# Shaping an antibody against a DNA ligase BRCT domain

The target is the BRCT domain of DNA ligase from Synechococcus sp. Its site combines loops with neighbouring strands and helices, and offers hydrophobic side chains, charged groups and exposed backbone.

Target sequence: AVSQVLAGKKFVITGTLPTLSRQQAKAWIESRGGKVTASVSRQTDYVVVGSDPGSKLKQAQALGIPLLSEAELLALDPK

Starting antibody Fv: VH: EVQLVESGGGLVQPGGSLRLSCAASGFLLSDFTMNWVRQAPGKGLEWVGQIQAKVYGSTTHYAESVKGRFTISRDDSKNSLYLQMNSLKTEDTAVYYCARMPEALLGAFDYWGQGTTVTVSS VL: DIVMTQTPLSLSVTPGQPASISCKSSQSVVNRRGNTYLNWVLQKPGQSPQRLIYEVSNRASGVPDRFSGSGSGTDFTLKISRVEAEDVGVYYCMQALNGITFGQGTKLEIK

A model of the two together, with the target as the first chain:
């Protein structure tokens, strides 16, 4: 792992991110100790939102889960 | 690198208006919730208001002391944040800072500008 | 509004000695998901404020490990295990759960 700055944090990715593919974003998160799950739940810590997000955006809003752009995600571990 | 530079401060009479600017570089303002914070001479920090990141609909919120008088806006084409201040009072005299608030840091501000001074006096 | 109350408002400390600052909120600063919206900010003389501690106990990048934060619910503490001359400034706690409010600030000086 590159670091553990995201240890214990669960992420959902929705929509198309401006620079990273879904697989790349997943790898970025996991290499820093985070977990990426397919479904939004009460246990989800963040939802990373790209363009044309689906129902996961509304689910996150309903549960009060913080929404991150790709830029905000990457700012969690600046180089 | 991330930089925030405020400008537009100056001397203004009570009842007057002034617009402050915050120019951002190294990131897109629309990706982050942005805040204005002020500090009266010799006093502590006081939150003024915010404009939320685009993903939250760019919604604005204000401290009660400035509601109805101050307006926060963002111009994405210039990557600039604005604070329009109307009906200024002497108690609005302060250094005004803009600050970036990543949502994942639970309200912490990770970058602050250098501040711009507003003086409201006769 | 959630009121943040800091004590003491002023500290004068001999270098090498510990310092402790209390911050109490008028209401819980913990959201329904269990996240605590309590942060500490430092303003050194003549400078803009800077991030010190986020989410109760996490040190910002570059903050020495002599700084530690703790607390829960409404009661929070910032400790400096061994004060150094560079630590002078005003320390603010802040909450961001409902609006944003700062404590009054605690001025740390070297004796």

Antibody residues carry H: for the heavy chain or L: for the light chain, and target residues have no prefix. Numbering is sequential along each chain rather than following an antibody scheme. All structures and binding effects here are computed, not measured.

## CDR-H1, CDR-L1 and neighbouring loops

The first mutant swaps H:phenylalanine 32 to histidine, H:valine 55 to glycine and L:arginine 33 to glutamate. In the starting design, our initial baseline, H:Phe32 rests on Ala71, Glu72 and Ala75, and H:Val55 on Val49 and Leu67. L:Arg33 touches Ile65 and hydrogen-bonds to the backbone of Arg42 and Thr44.

If these swaps are introduced, the predicted verdict is severe impairment. No reliable binding pose emerges. Plausibly, the heavy chain loses hydrophobic surface while glutamate cannot donate arginine's hydrogen bonds.

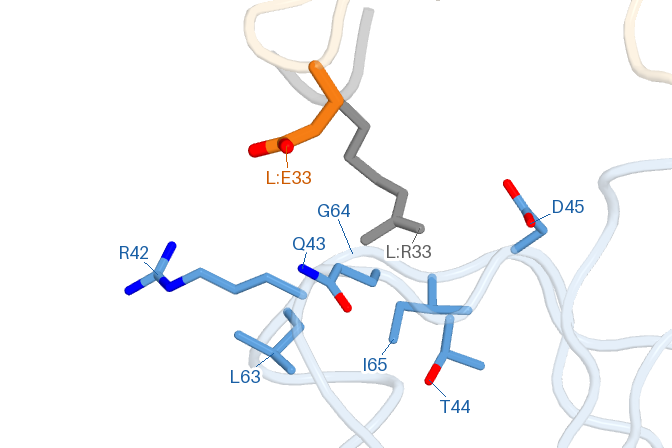
L:arginine 33 (gray) to glutamate (orange), overlaid on the earlier pose, with target residues including Arg42, Thr44 and Ile65 in blue. In every panel, a dashed line is a polar contact in that particular model; the description keeps to bonds found in a majority of the models.

The next mutant changes H:aspartate 31 to glutamine, and both L:arginine 32 and L:arginine 33 to serine. H:Asp31 lies against Ser69 and Ala71, while L:Arg32, beside the backbone-binding L:Arg33, grazes Ala62 through Gly64. Engineered into the baseline, the swaps greatly loosen predicted binding. The antibody cannot be placed with confidence, perhaps because serine is too short to reach the target backbone.

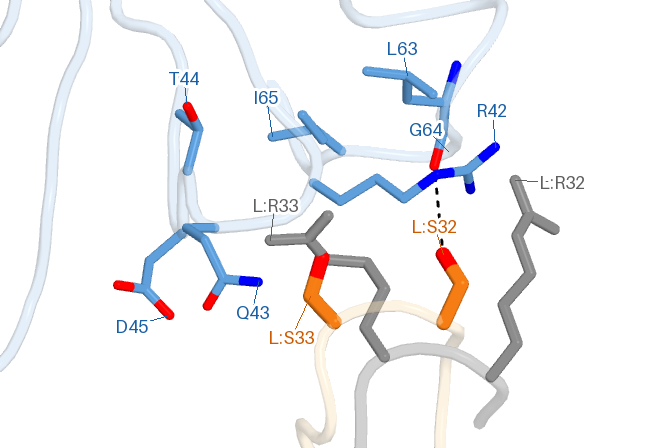
L:arginine 32 and L:arginine 33 to serine, with Arg42 through Asp45 and Leu63 through Ile65.

Now take H:lysine 54 to glutamate, H:proline 102 to leucine and L:asparagine 98 to aspartate. Only H:Pro102, in CDR-H3, reaches the target, brushing Glu72. Scoring suggests much better binding, and this mutant becomes the baseline. H:Leu102 packs against Glu72, and the H:Ala104 backbone gains a hydrogen bond to that residue. Leucine may add surface and free the loop, though the other swaps could contribute without steady contacts.

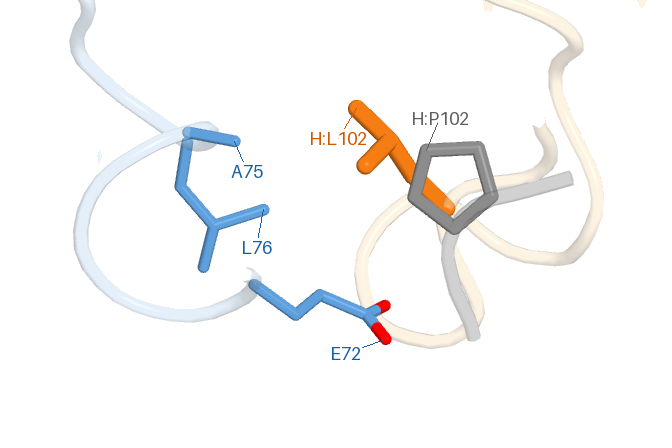
H:proline 102 to leucine, with Glu72, Ala75 and Leu76.

Another mutant combines H:aspartate 31 to leucine, H:glutamate 103 to lysine and L:asparagine 35 to aspartate. The backbones of H:Asp31 and H:Glu103 bond to Ser69 and Glu72 respectively, and L:Asn35 has no steady partner. This variant is predicted to bind far worse. It yields no dependable pose, so the cause stays open.

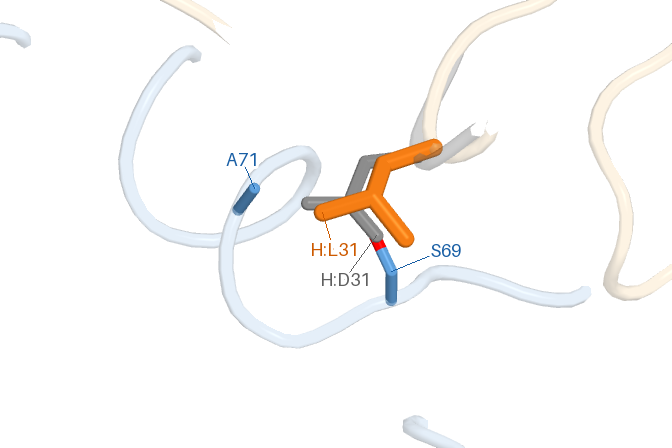
H:aspartate 31 to leucine, with Ser69 and Ala71.

## Leu67, Leu68 and their surroundings

Consider H:tyrosine 56 to serine with H:glutamate 103 to isoleucine. H:Tyr56, in CDR-H2, leans on Leu67 and bonds to its backbone, while H:Glu103 makes its backbone bond to Glu72. If both are introduced, the computed verdict is a large improvement, and the pair is carried forward.

H:Ser56 keeps the Leu67 bond. H:Ile103 and H:Val55 meet Leu68, H:Leu102 shifts from Glu72 to Leu76, and L:Asn35 bonds to Lys9. Better hydrophobic matching probably outweighs the hydrogen bonds lost at Glu72 and Arg42.

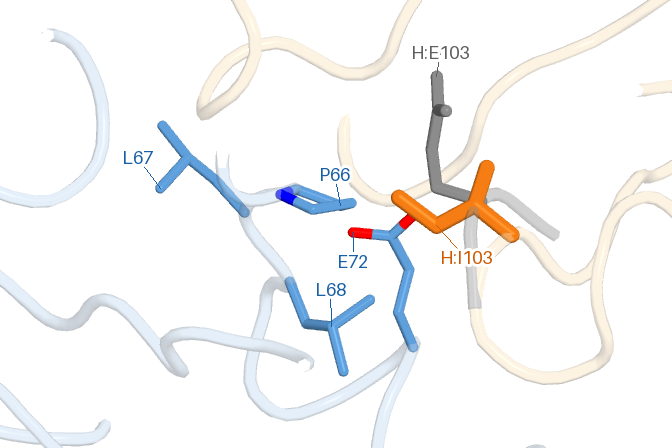
H:glutamate 103 to isoleucine, with Pro66, Leu67, Leu68 and Glu72.

H:serine 30 to lysine, L:glycine 99 to leucine and L:isoleucine 100 to valine alter CDR-H1 and CDR-L3 positions without steady contacts. Built into the baseline, they roughly preserve predicted binding and are not retained. The new side chains also leave the target alone, which likely explains the result.

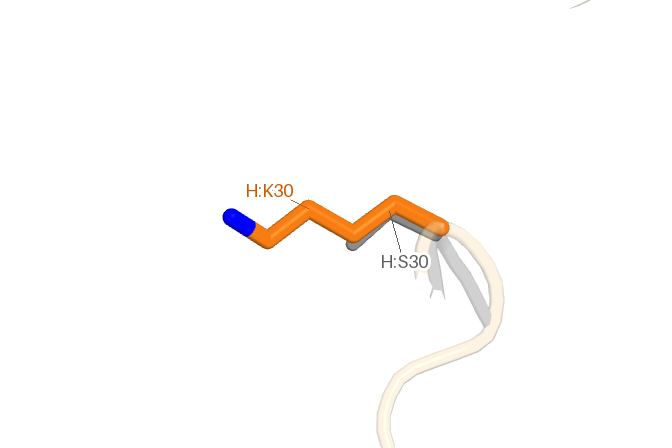
H:serine 30 to lysine, with no target residue close enough to draw.

The following mutant swaps H:aspartate 31 to isoleucine, L:arginine 32 to phenylalanine and L:arginine 33 to tyrosine. H:Asp31 holds Ser69 and Ala71, L:Arg32 bonds to the Leu63 backbone near the like-charged Arg42, and L:Arg33 bonds to the Thr44 backbone. Computation suggests much poorer binding, with no trustworthy pose. Any relief of repulsion may count for less than the arginines' hydrogen bonds.

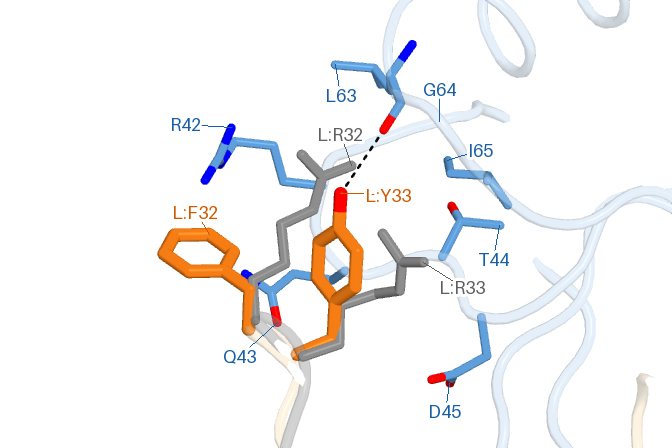
L:arginine 32 to phenylalanine and L:arginine 33 to tyrosine, with residues including Arg42, Thr44 and Leu63.

## CDR-H3 and the heavy-chain face

Next come H:aspartate 31 to leucine, H:isoleucine 103 to tyrosine and H:alanine 104 to threonine. H:Asp31 meets Ser69 and Ala71, H:Ile103 covers Leu68, and H:Ala104 nestles among Tyr46, Leu68 and Leu76. The variant binds worse in the model. H:Leu31 keeps the old contacts and H:Tyr103 adds Pro66 and Glu72, but CDR-H2 loses contacts along Leu67 through Ser69. A bulkier CDR-H3 may displace its neighbour.

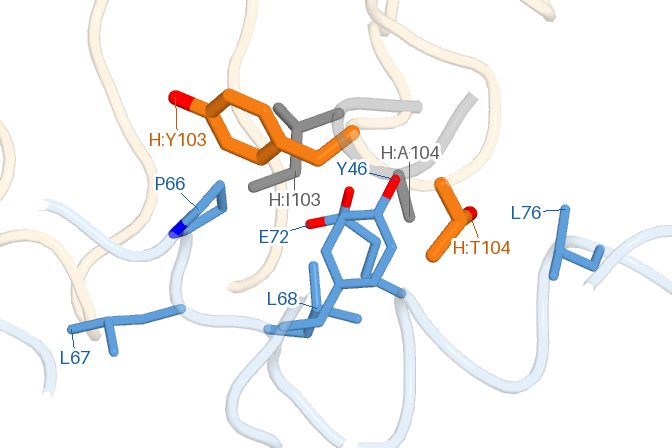
H:isoleucine 103 to tyrosine and H:alanine 104 to threonine, with residues including Tyr46, Leu68 and Glu72.

A related mutant changes H:aspartate 31 to histidine, H:valine 55 to aspartate and H:isoleucine 103 to leucine. H:Val55 lies along Leu67 through Ser69, sharing Ser69 with H:Asp31 and Leu68 with H:Ile103. If these swaps are made, the expected verdict is a large impairment. H:His31 and H:Leu103 keep their positions' contacts, but H:Asp55 only skims the surface and H:Ser56 loses its Leu67 bond. A charge probably suits this nonpolar patch poorly.

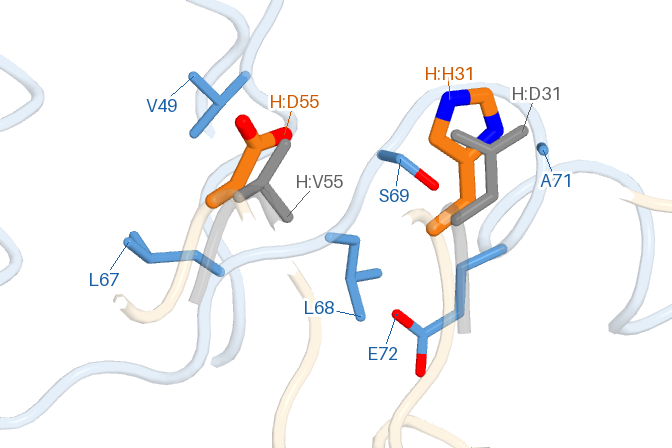
H:valine 55 to aspartate and H:aspartate 31 to histidine, with residues including Val49, Leu67, Ser69 and Ala71.

H:isoleucine 103 to glutamate and H:alanine 104 to serine replace two residues that together cover Tyr46, Leu68 and Leu76. Engineered into the baseline, they loosen predicted binding. Backbone bonds to Glu72 return, but H:Leu102 leaves Leu76 and H:Ser56 releases Leu67. Nonpolar packing appears more valuable here than those bonds.

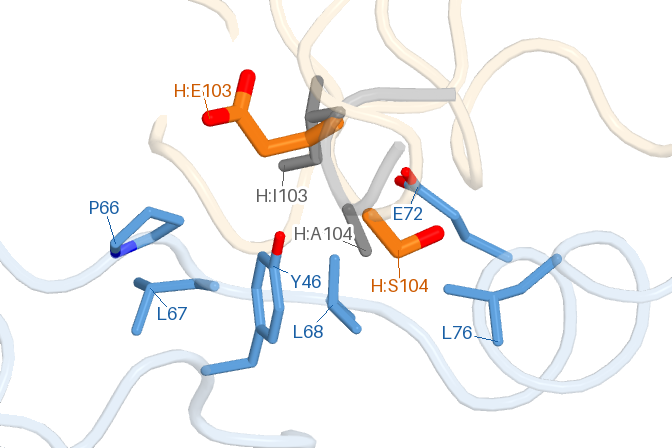
H:isoleucine 103 to glutamate and H:alanine 104 to serine, with residues including Leu68, Glu72 and Leu76.

Now consider H:serine 56 to phenylalanine, H:alanine 104 to tyrosine and H:leucine 105 to methionine. H:Ser56 bonds to the Leu67 backbone, and the other two share Leu76. Scoring suggests far poorer binding. Both rings find hydrophobic partners, yet the Leu67 bond disappears, H:Val55 loses Leu68, and neither H:Leu102 nor H:Met105 holds Leu76. The added bulk may disrupt the surrounding fit.

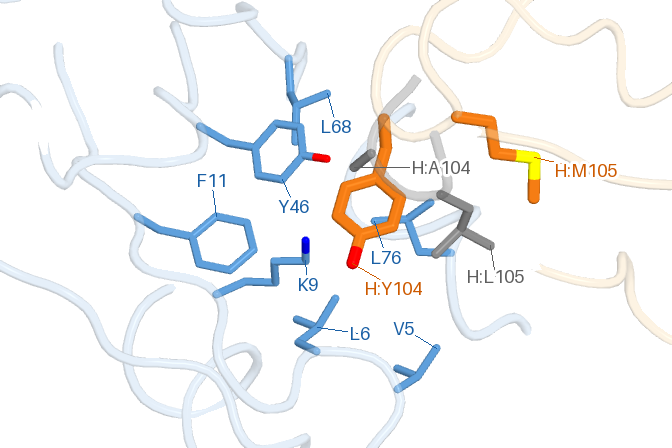
H:alanine 104 to tyrosine and H:leucine 105 to methionine, with residues including Leu6, Tyr46 and Leu76.

## The rim and the adjoining core

H:glutamine 52 to arginine and L:isoleucine 100 to valine affect residues with no lasting target contact. The variant is predicted to bind about as well, and the baseline stands. Neither replacement engages the target.

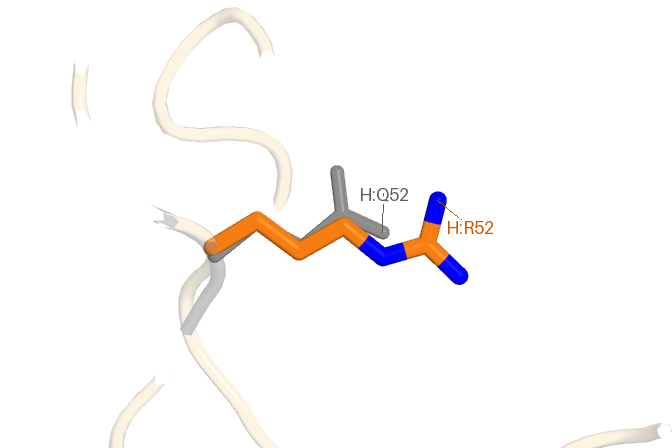
H:glutamine 52 to arginine, with no target residue in drawing range.

Another mutant joins H:serine 30 to lysine, H:leucine 106 to glycine and L:glycine 99 to leucine. Only H:Leu106 approaches the target, grazing Tyr46. If these are introduced, the predicted verdict is improvement, giving a new baseline.

None of the new residues makes steady contact. L:Arg33 gains a bond to the Gly64 backbone, while H:Ser56, H:Ala104 and L:Arg32 lose hydrogen bonds, so the contacts do not explain the gain. The other two swaps appeared earlier in a neutral mutant, which hints at H:Gly106 without isolating it.

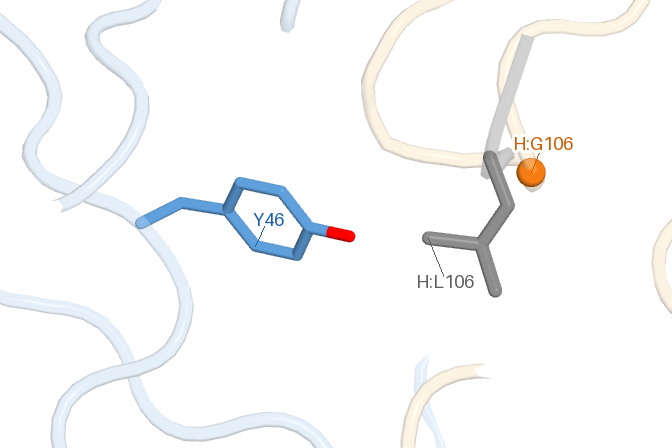
H:leucine 106 to glycine, with Tyr46.

H:methionine 101 to glutamine and L:leucine 99 to glycine change positions without stable partners. Placed in the baseline, they leave modelled binding about the same and are set aside. Neither forms a contact, and H:Met101 and L:Leu99 seem dispensable.

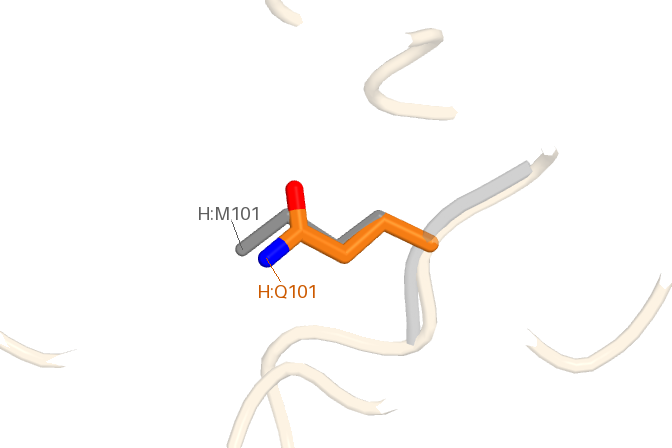
H:methionine 101 to glutamine, with no target residue near enough to show.

Next are L:arginine 32 to serine and L:isoleucine 100 to valine, at positions that now lack steady contacts. Calculation suggests essentially unchanged binding, so the baseline stays. Neither new residue engages, and L:Arg33 trades its Gly64 bond for the Arg42 and Leu63 backbones. The earlier loss involving L:Ser32 thus probably reflects its companion swaps, although the baseline differed.

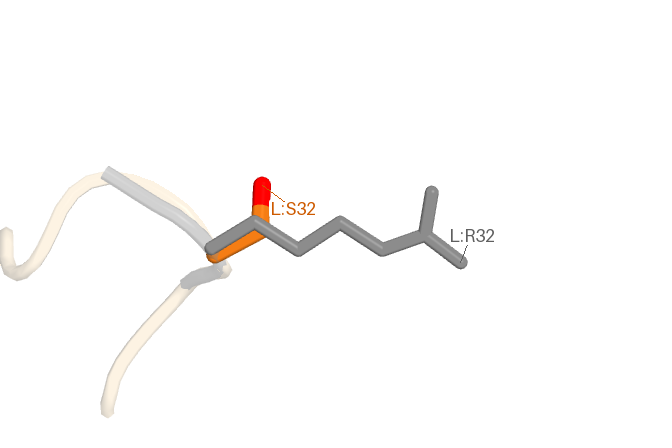
L:arginine 32 to serine, with no target residue close enough to draw.

H:alanine 53 to arginine and H:arginine 100 to lysine replace residues that lightly touch Glu72 and Ala75 respectively. This variant is computed to bind far worse. H:Lys100 still grazes Ala75, and H:Arg53 gains a salt bridge to Glu72 and a bond to the Leu67 backbone. However, H:Val55 loses Leu68 and Ser69, so accommodating arginine may cost more than it returns.

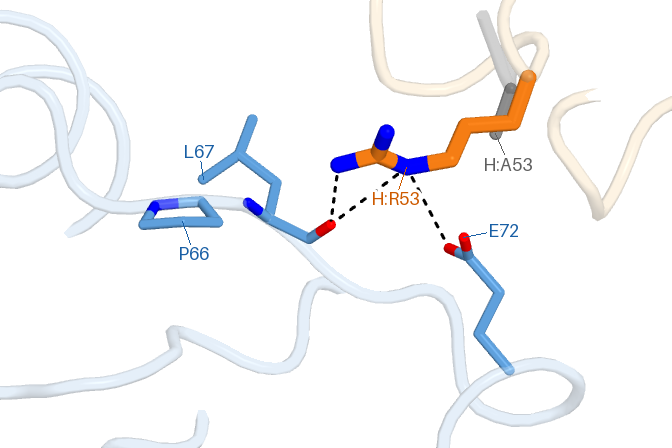
H:alanine 53 to arginine, with Pro66, Leu67 and Glu72.

Take H:glutamine 52 to lysine, H:methionine 101 to glutamate and L:valine 56 to alanine, all at positions without lasting contacts. If they are introduced, the predicted verdict is little change, and they are not kept. The replacements stay unengaged, while L:Arg32 gains a Leu63 bond and L:Arg33 loses its Gly64 bond.

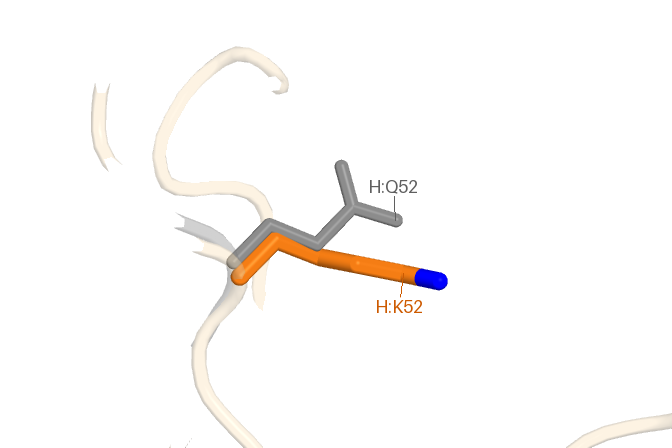
H:glutamine 52 to lysine, with no target residue in drawing range.

Consider H:valine 55 to phenylalanine, H:alanine 104 to phenylalanine and L:tyrosine 37 to methionine. H:Val55 covers Val49 and Leu67 through Ser69, H:Ala104 meets Tyr46, Leu68 and Leu76, and L:Tyr37 brushes Tyr46. Engineered into the baseline, the swaps loosen predicted binding. H:Phe104 reaches further, to Leu6, Phe11, Glu72 and Leu73, but H:Phe55 misses Val49, H:Leu102 leaves Leu76 and L:Met37 has no steady partner. Extra contacts apparently do not offset the altered fit.

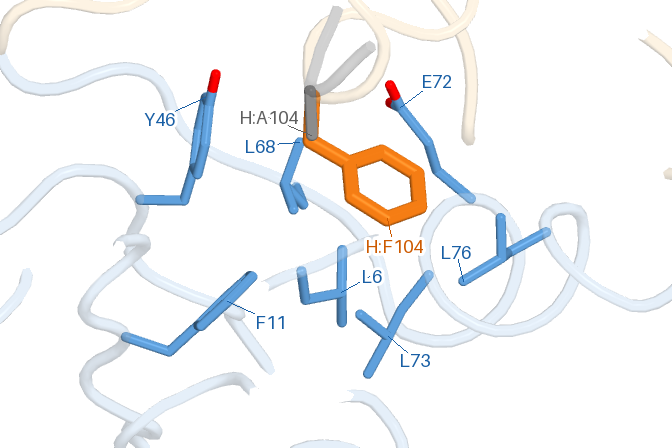
H:alanine 104 to phenylalanine, with residues including Leu6, Phe11, Tyr46 and Leu76.

## The whole interface

The best design, predicted to bind far better than the start, carries H:Lys30, H:Glu54, H:Ser56, H:Leu102, H:Ile103, H:Gly106, L:Asp98 and L:Leu99.

Final sequence: VH: EVQLVESGGGLVQPGGSLRLSCAASGFLLKDFTMNWVRQAPGKGLEWVGQIQAEVSGSTTHYAESVKGRFTISRDDSKNSLYLQMNSLKTEDTAVYYCARMLIALGGAFDYWGQGTTVTVSS VL: DIVMTQTPLSLSVTPGQPASISCKSSQSVVNRRGNTYLNWVLQKPGQSPQRLIYEVSNRASGVPDRFSGSGSGTDFTLKISRVEAEDVGVYYCMQALDLITFGQGTKLEIK

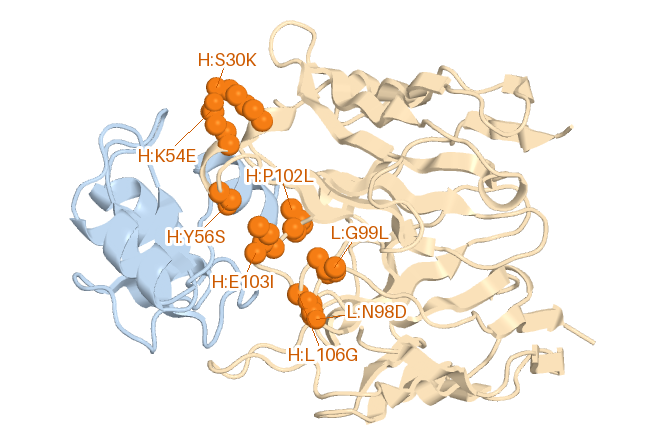
The final complex, with the target pale blue, the antibody pale orange and side chains that differ from the start as orange spheres.

The predictions favor an aliphatic core: H:Val55 on Val49 and Leu67 through Ser69, H:Ile103 on Leu68, H:Leu102 and H:Leu105 on Leu76, and a small H:Ala104 among Tyr46, Leu68 and Leu76. Alongside, H:Asp31 bonds to Ser69 through its backbone, and the H:Phe32 ring covers Ala71, Glu72 and Ala75. The light chain supplies polar partners: a long hydrogen-bond donor, L:Arg33, for the Thr44 and Gly64 backbones, L:Asn35 for Asp45, and the acidic L:Glu55 for Lys9.

Because every mutant combines swaps, these preferences remain inferences. The predictions tolerate many changes at positions without contacts. They disfavor mutants that replace H:Asp31 or L:Arg33, enlarge H:Ala53 or H:Ala104, or put charge or aromatic bulk in place of H:Val55 or H:Ile103.